# Fitting a minibinder to a bacterial adenine phosphoribosyltransferase

This site on a bacterial adenine phosphoribosyltransferase mixes two kinds of chemistry. Its loops expose prolines, valines and aromatic rings alongside lysines and glutamates, so a binder must cover oily surface while accommodating charges of both signs. The structures and outcomes described here are computed predictions that no experiment has verified.

Target sequence: MASAFHIADPGLRGPVPGGPDERGGAAGAGPGGAAGPGGTAGGAEGLRAWIRQVPDYPVPGVTFLDITPLLGHGPAFRQAIDALAGAVAGIEFDRILAIEARGFLLGAPLAVRLGKGFVPARKPGKLPLAVARQDYQLEYGEAAIEVHRDAVAPGDRVLIVDDVLATGGTSAAAAALVEQLGGRVAGFAYLIEIAALAGRRRLGDRPVRVVLPA

Starting design, a helical minibinder: QLLTPPEASRAAAEIIERGGSVEELEALARSSGGNPFVAAEVLARALLALPPEQKKEAVRRLKKLVDDDDDSALLDQVAEQVTALERRRLEEQ

The two are predicted to dock like this:
């Protein structure tokens, strides 16, 4: 019995080919038709077919999540950025902070699409020049993220972006960095959420927008 | 000879069952040539079964075997999910 996981494992659901696109648009969605977090924006649900998900891998209760098929398909990638833009349309902000490394792949295109400045948050030692740093605890270790000290001006409204909302620990650290520099966290945006990890609880009362809710 | 992820999973479980060490688990993962999916399998098993004082060392050693940011991120994602899931199960008992 071979239940081995490989990239080509047939256990991964959802084909890589062109999933439904413009489904929401064909349903007559009006301008700014993106729904809030957990909404039923039909056009964005087709994106699930482009995300490789393997439940109970490598152990029961863990879901392996890989957005590489979505990133590699131009129309799906564009649709994901459009969906993120729609999800945050009700939030006023000045710049986007994205979390290394996969958050960059969504946050940078989103920033370009919305005409916003982009702030990379990176692991320690990856940014040159003067940085601000936020340490945070993991259950079996410590971690930190850094941004340039001049990346956020006092009073800036910052949207924090990553690919997946899991436990919220890294996102909470990014929020602390924004506040450390005198900015304000306008909200959080993600492509997908692992609701079982309850990451929303770590983010407080600030808006949290997810294109593909659990 | 390189192990597949299912072979590594079984070998890791056997090592843990007989009271094996973090060093043995690291050696198992290394014998697979730094395959990040094998390292993730071994890490998940280690985090579920090893005593708490050894889990931090397991994370450190297994992440060291992978040498690019995407592979390190895979191990981080697995560790985050496993530890959070284990904590919830304990809290719900």
């Amino acid at each position: 019995m071979a239940s081995a996981f490989h990239i080509a494992d047939p256990g991964l659901r959802g084909p890589v080919p062109g999933g439904p696109d413009e489904r929401g648009g064909a349903a007559g969605a009006g301008p700014g038709g993106a729904a809030g977090p957990g909404g039923t924006a039909g056009g964005a649900e087709g994106l699930r077919a482009w995300i490789r998900q393997v439940p109970d891998y490598p152990v029961p209760g863990v879901t392996f999540l890989d957005i590489t098929p979505l990133l590699g398909h131009g129309p799906a990638f564009r649709q994901a950025i459009d969906a993120l833009a729609g999800a945050v349309a009700g939030i006023e902000f000045d710049r986007i902070l994205a979390i290394e490394a996969r958050g960059f792949l969504l946050g940078a295109p989103l920033a370009v699409r919305l005409g916003k400045g982009f702030v990379p948050a990176r692991k320690p030692g990856k940014l040159p020049l003067a940085v601000a740093r936020q340490d945070y605890q993991l259950e079996y270790g410590e971690a930190a993220i850094e941004v340039h000290r001049d990346a956020v001006a006092p009073g800036d409204r910052v949207l924090i972006v990553d690919d997946v909302l899991a436990t919220g620990g890294t996102s909470a650290a990014a929020a602390a960095l924004v506040e450390q520099l005198g900015g304000r966290v306008a909200g959080f945006a993600y492509l997908i959420e692992i609701a079982a990890l309850a990451g929303r609880r770590r983010l407080g009362d600030r808006p949290v927008r997810v294109v593909l809710p659990a | 000879q390189l192990l597949t992820p299912p072979e590594a999973s079984r070998a890791a479980a056997e090592i843990i069952e007989r009271g094996g060490s973090v060093e043995e688990l690291e050696a198992l993962a290394r014998s697979s040539g730094g395959n990040p999916f094998v390292a993730a399998e071994v890490l998940a098993r280690a985090l579920l079964a090893l005593p708490p004082e050894q889990k931090k060392e397991a994370v450190r050693r297994l992440k060291k075997l992978v040498d690019d940011d995407d592979d390190s991120a895979l191990l981080d994602q697995v560790a985050e999910q496993v530890t959070a899931l284990e904590r919830r199960r304990l809290e719900e008992q």

Each round mutates the best design so far and is compared with it. Mutations are always in the binder, and only improvements carry forward.

## Helix 5 and the N-terminal end

Does Arg88 to His, in helix 5, strengthen how the binder holds onto the target? No, predicted binding stays roughly where it was. Arginine packs against target Ala196 and hydrogen-bonds to its backbone, whereas the shorter histidine finds no lasting partner. That contact appears dispensable.

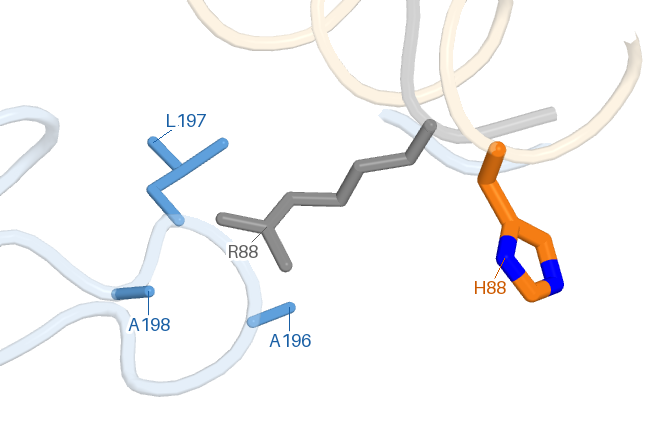
Arg88 to His near target Ala196 and Leu197, with the old side chain gray, the new one orange and target residues blue. Only one of the repeated predictions is pictured each time, with dashes for its possible hydrogen bonds; the text goes by what most predictions agree on, which may be fewer bonds.

If Pro6 to Val were made in helix 1, would you call the result a stronger or weaker binder? Neither; it is predicted to be comparable. Neither residue keeps in contact with the target, which probably explains the indifference.

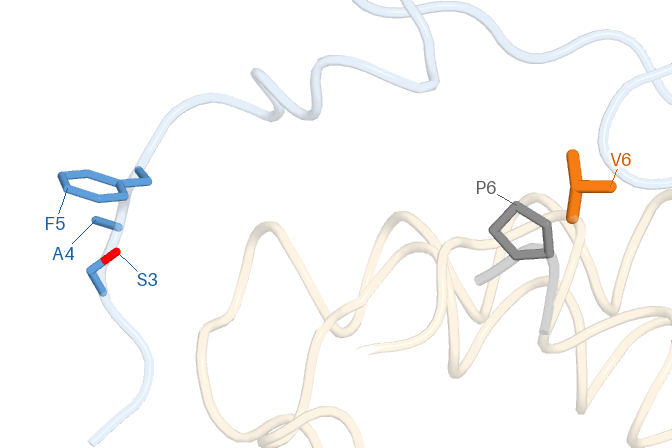
Pro6 to Val, with target Ser3, Ala4 and Phe5.

Does combining Ala73 to Asp with Leu74 to Phe, both in helix 5, reduce the binder's affinity? No, predicted affinity increases. Alanine had no regular partner, but aspartate forms a salt bridge with target Lys123. Phenylalanine lies against target Phe64, as leucine did, now pairing ring with ring. Either could help, and the binder also shifts position, so the credit cannot be divided. Both mutations carry forward.

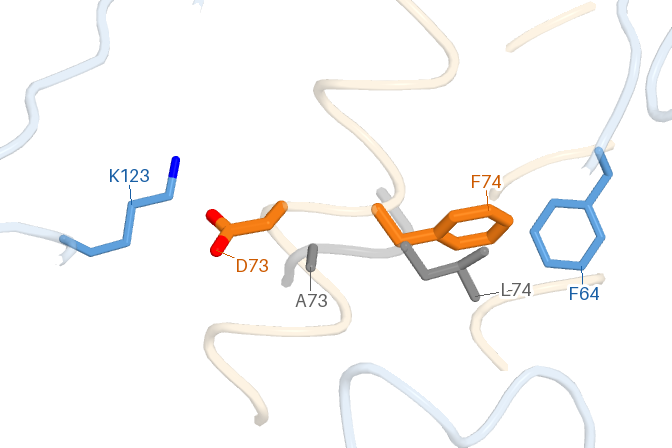
Ala73 to Asp and Leu74 to Phe, with target Lys123 and Phe64.

What happens to binding in the Ala79 to Ser variant? It likely stays put. This helix 5 alanine makes no consistent contact, and serine only grazes target Tyr140, so the added hydroxyl seems to have little to do.

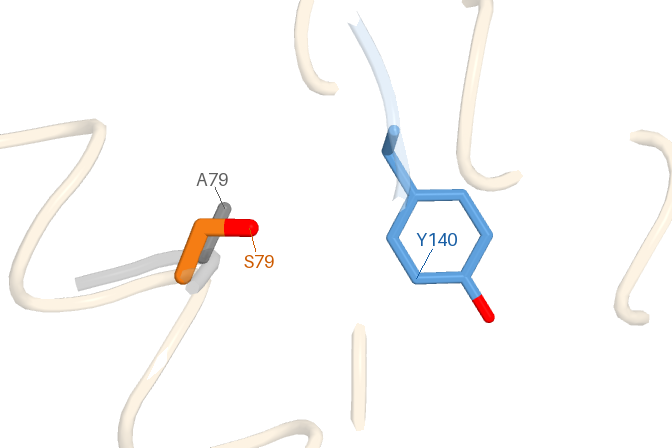
Ala79 to Ser, with target Tyr140.

## Helices 3 and 5 around the target's Tyr57 loop

Would Phe37 to Pro in helix 3, together with Asp76 to Tyr in helix 5, compromise the binder's hold? Yes, the predicted hold weakens. Phe37 rested on target Ala8 and Tyr57, and Asp76 on target Leu138; the variant has no reliable modelled placement. Proline removes an aromatic face and constrains the backbone, while tyrosine adds bulk. Either could be responsible.

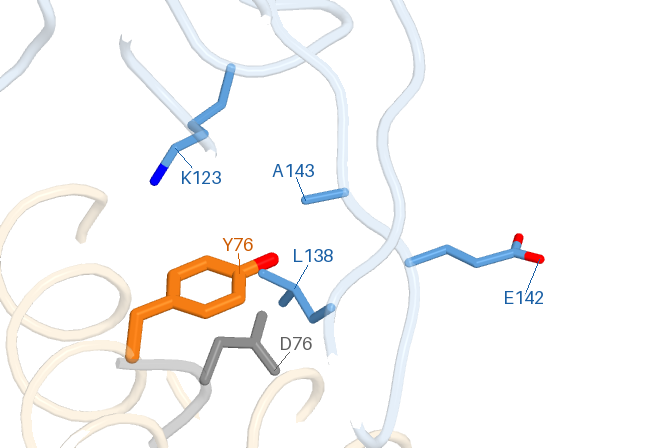
Asp76 to Tyr, with target Lys123, Leu138, Glu142 and Ala143.

Does Gln81 to His, in helix 5, strengthen the binder's grip? No, predicted binding gets much weaker. Glutamine fits against target Val62 and Leu197, but with histidine the binder cannot be placed with confidence. A rigid ring may be unable to occupy the space that a slender, flexible amide does.

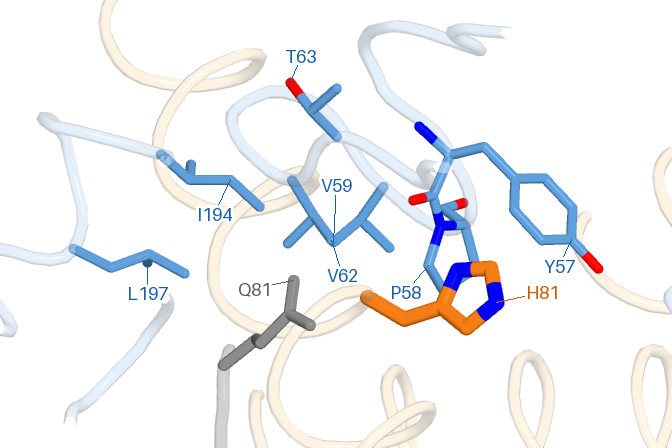
Gln81 to His, overlaid on the earlier design's pose, with target Val62, Ile194 and Leu197.

Would Phe37 to Met make a stronger or weaker binder? Neither; the prediction is comparable to before. Methionine gives up target Ala8 but still lies against target Tyr57. A sizeable nonpolar side chain seems sufficient here, even without a ring.

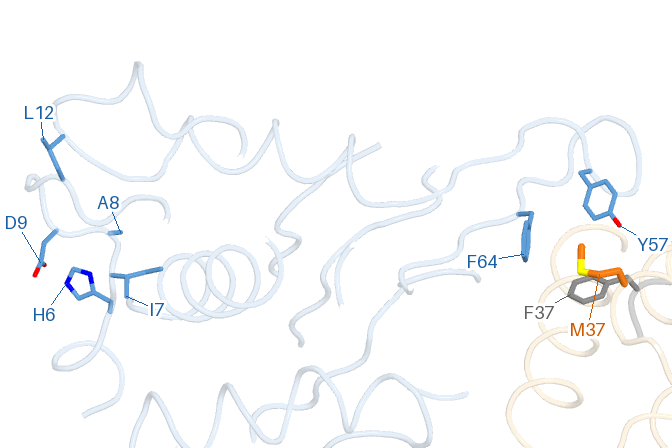
Phe37 to Met, with target Ala8, Tyr57 and Phe64.

## Helices 1 and 3 facing target Tyr57 to Pro60

Does Pro5 to Trp, in helix 1, reduce the binder's affinity? No, predicted affinity rises sharply. Proline made no lasting contact, whereas tryptophan's broad ring packs against target Tyr57, plausibly burying more oily surface. The binder also resettles: its Val78 moves from target Pro58 to target Phe5, and its Gln81 reaches target Ala166, while its Lys56 leaves target Tyr140. The gain may partly reflect this rearrangement. Trp5 carries forward.

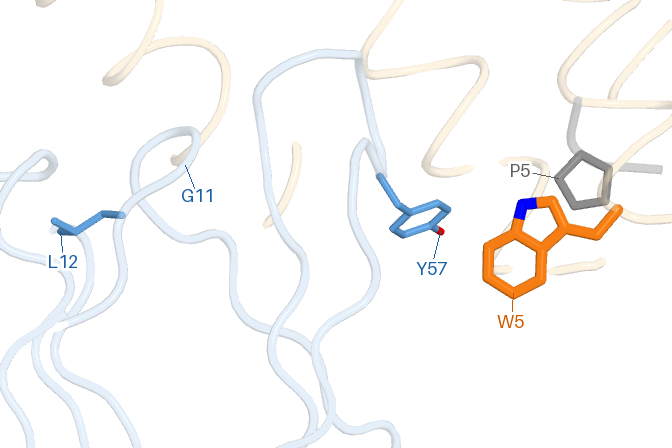
Pro5 to Trp, with target Gly11, Leu12 and Tyr57.

What happens to binding in the Phe37 to Asp variant? It likely goes down. Phenylalanine both packed on target Tyr57 and made a backbone hydrogen bond to it; aspartate offers only a hydrogen bond. The binder shifts, bringing its Asp69 close to target Glu100, a like charge. Since methionine was tolerated, lost nonpolar packing is a reasonable explanation.

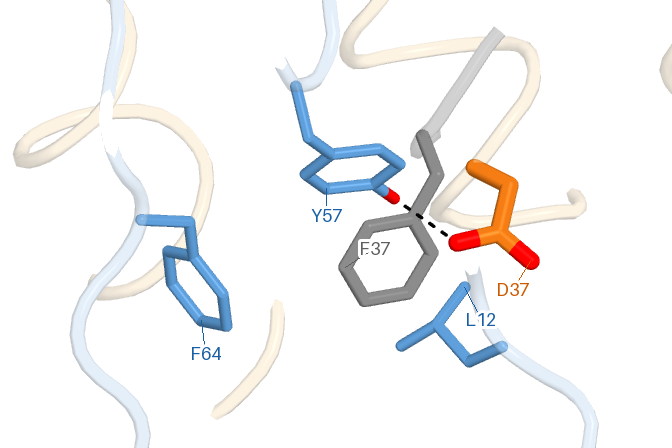
Phe37 to Asp, with target Leu12, Tyr57 and Phe64.

Would Arg45 to Gln, in helix 3, compromise the binder's hold? Yes, the predicted loss is large. Arginine only brushes target Pro58, Val59 and Pro60, and glutamine brushes Val59 alone, so local contacts hardly explain it. The binder does move, losing packing between its Asp73 and target Lys123 and between its Asp76 and target Leu138, which may matter more.

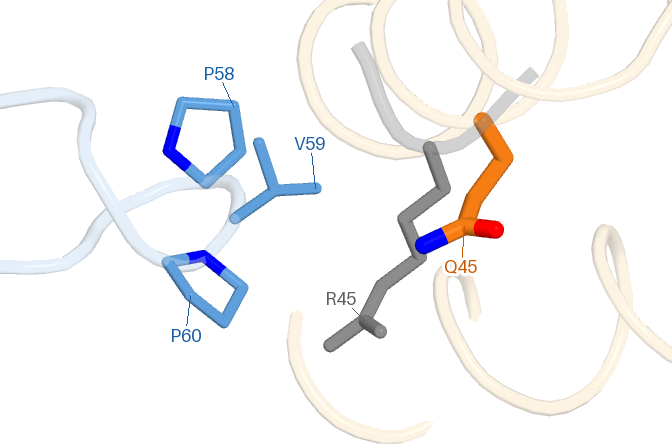
Arg45 to Gln, with target Pro58, Val59 and Pro60.

Does Glu41 to Ala, in helix 3, strengthen the binder's hold? Yes, it is predicted to strengthen binding. By this stage, glutamate only skims target Tyr57 and Pro58, while alanine packs against Tyr57. Binder Trp5 also gains target Val54 and Asp56, and binder Phe37 gains target Phe64. Replacing a poorly engaged charge with a methyl group probably lets these surfaces close together. Ala41 carries forward.

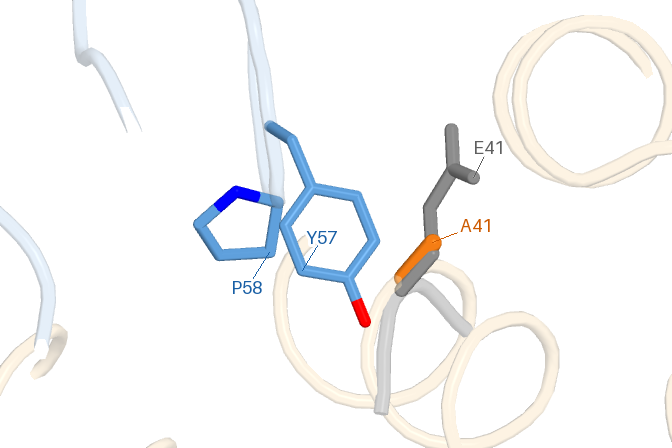
Glu41 to Ala, with target Tyr57 and Pro58.

## The binder's flank beside target Tyr140

If Ala79 to Ser were made in this updated design, would the binder be stronger or weaker? Neither; predicted binding is comparable. Both residues make only glancing contact with target Tyr140. Binder Asp69 loses its salt bridge to target Lys126, and binder Phe74 leaves target Phe64, with no evident cost.

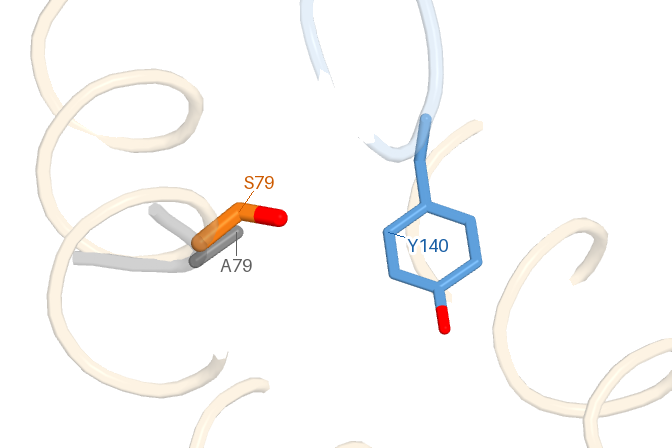
Ala79 to Ser, with target Tyr140.

Does Pro52 to Glu, in helix 4, reduce the binder's affinity? No, predicted affinity seems steady. Proline had no regular partner. Glutamate hydrogen-bonds to target Tyr140 but also approaches the negatively charged target Glu139, so attraction and repulsion may cancel.

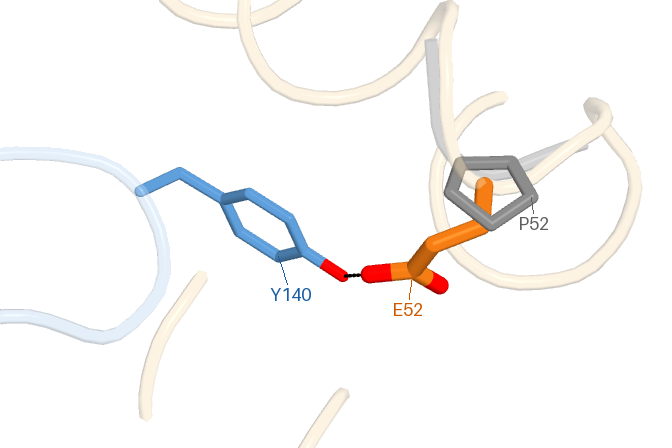
Pro52 to Glu, with target Tyr140.

## Beside the target's Pro58 to Val62 stretch

What happens to binding with Arg45 to Gln, now that Ala41 is present? It likely stays put. Arginine rests on target Pro60, while glutamine just reaches target Pro58, and binder Gln81 loses its contacts with target Ile7. The same mutation was very costly earlier, so its effect apparently depends on the surrounding design. One possibility is that closer packing around Ala41 makes the binder less easily displaced.

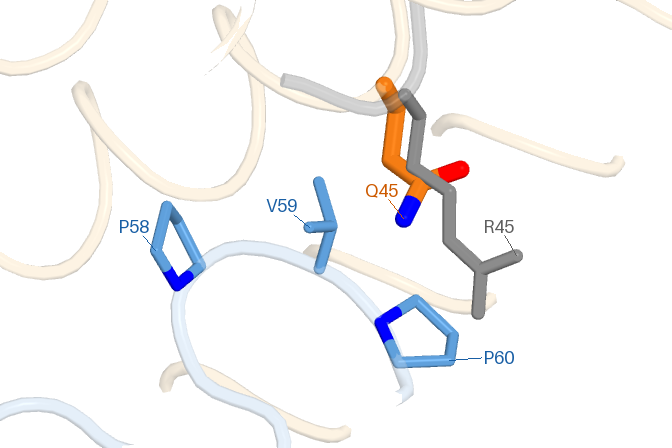
Arg45 to Gln, with target Pro58, Val59 and Pro60.

Would Leu85 to Ile, in helix 5, compromise the binder's hold? Unlikely; the predicted hold stays about the same. Both side chains lie against target Val62, and isoleucine also meets target Leu197. Their similar size and oiliness seem to make them interchangeable.

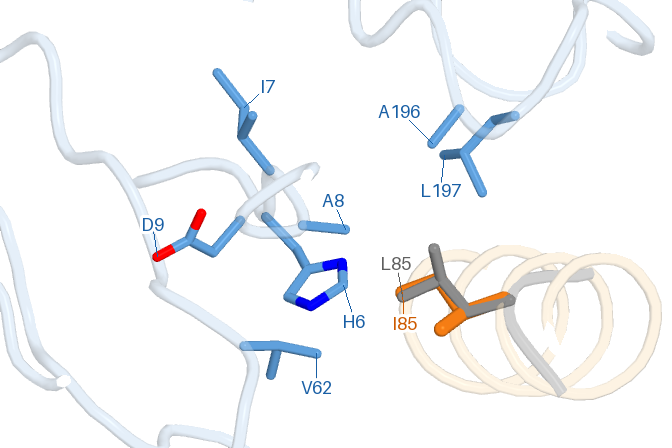
Leu85 to Ile, with target Val62 and Leu197.

## The assembled interface

The best design overall combines Pro5 to Trp, Glu41 to Ala, Ala73 to Asp and Leu74 to Phe. It is predicted to bind far better than the starting design, with a confidently modelled interface.

Final sequence: QLLTWPEASRAAAEIIERGGSVEELEALARSSGGNPFVAAAVLARALLALPPEQKKEAVRRLKKLVDDDDDSDFLDQVAEQVTALERRRLEEQ

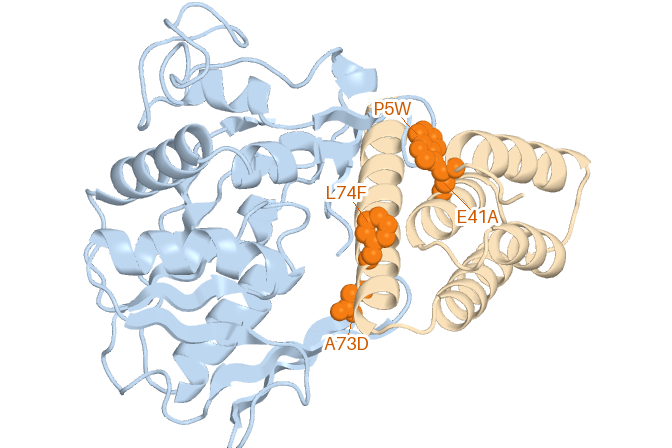
The whole final complex, with the target pale blue, the binder pale orange and side chains that differ from the start as orange spheres.

## What this target wants from a binder

The predictions favor nonpolar cover for target Tyr57: a broad aromatic at binder position 5, a small alanine at 41, and phenylalanine or methionine at 37. Along helix 5, they favor keeping Gln81, which ends up against target His6, Ile7, Ala166 and Leu197. They also favor Asp73 opposite target Lys123 together with Phe74 against target Phe5 and Phe64, though these were tested only as a pair. Leucine or isoleucine suits binder position 85.

In the binder, the predictions argue against aspartate at 37, histidine at 81, and Pro37 combined with Tyr76. Arg45 is safer kept, since glutamine is tolerated in one setting and very costly in another. The mutations tried at 6, 52, 79 and 88 make little predicted difference.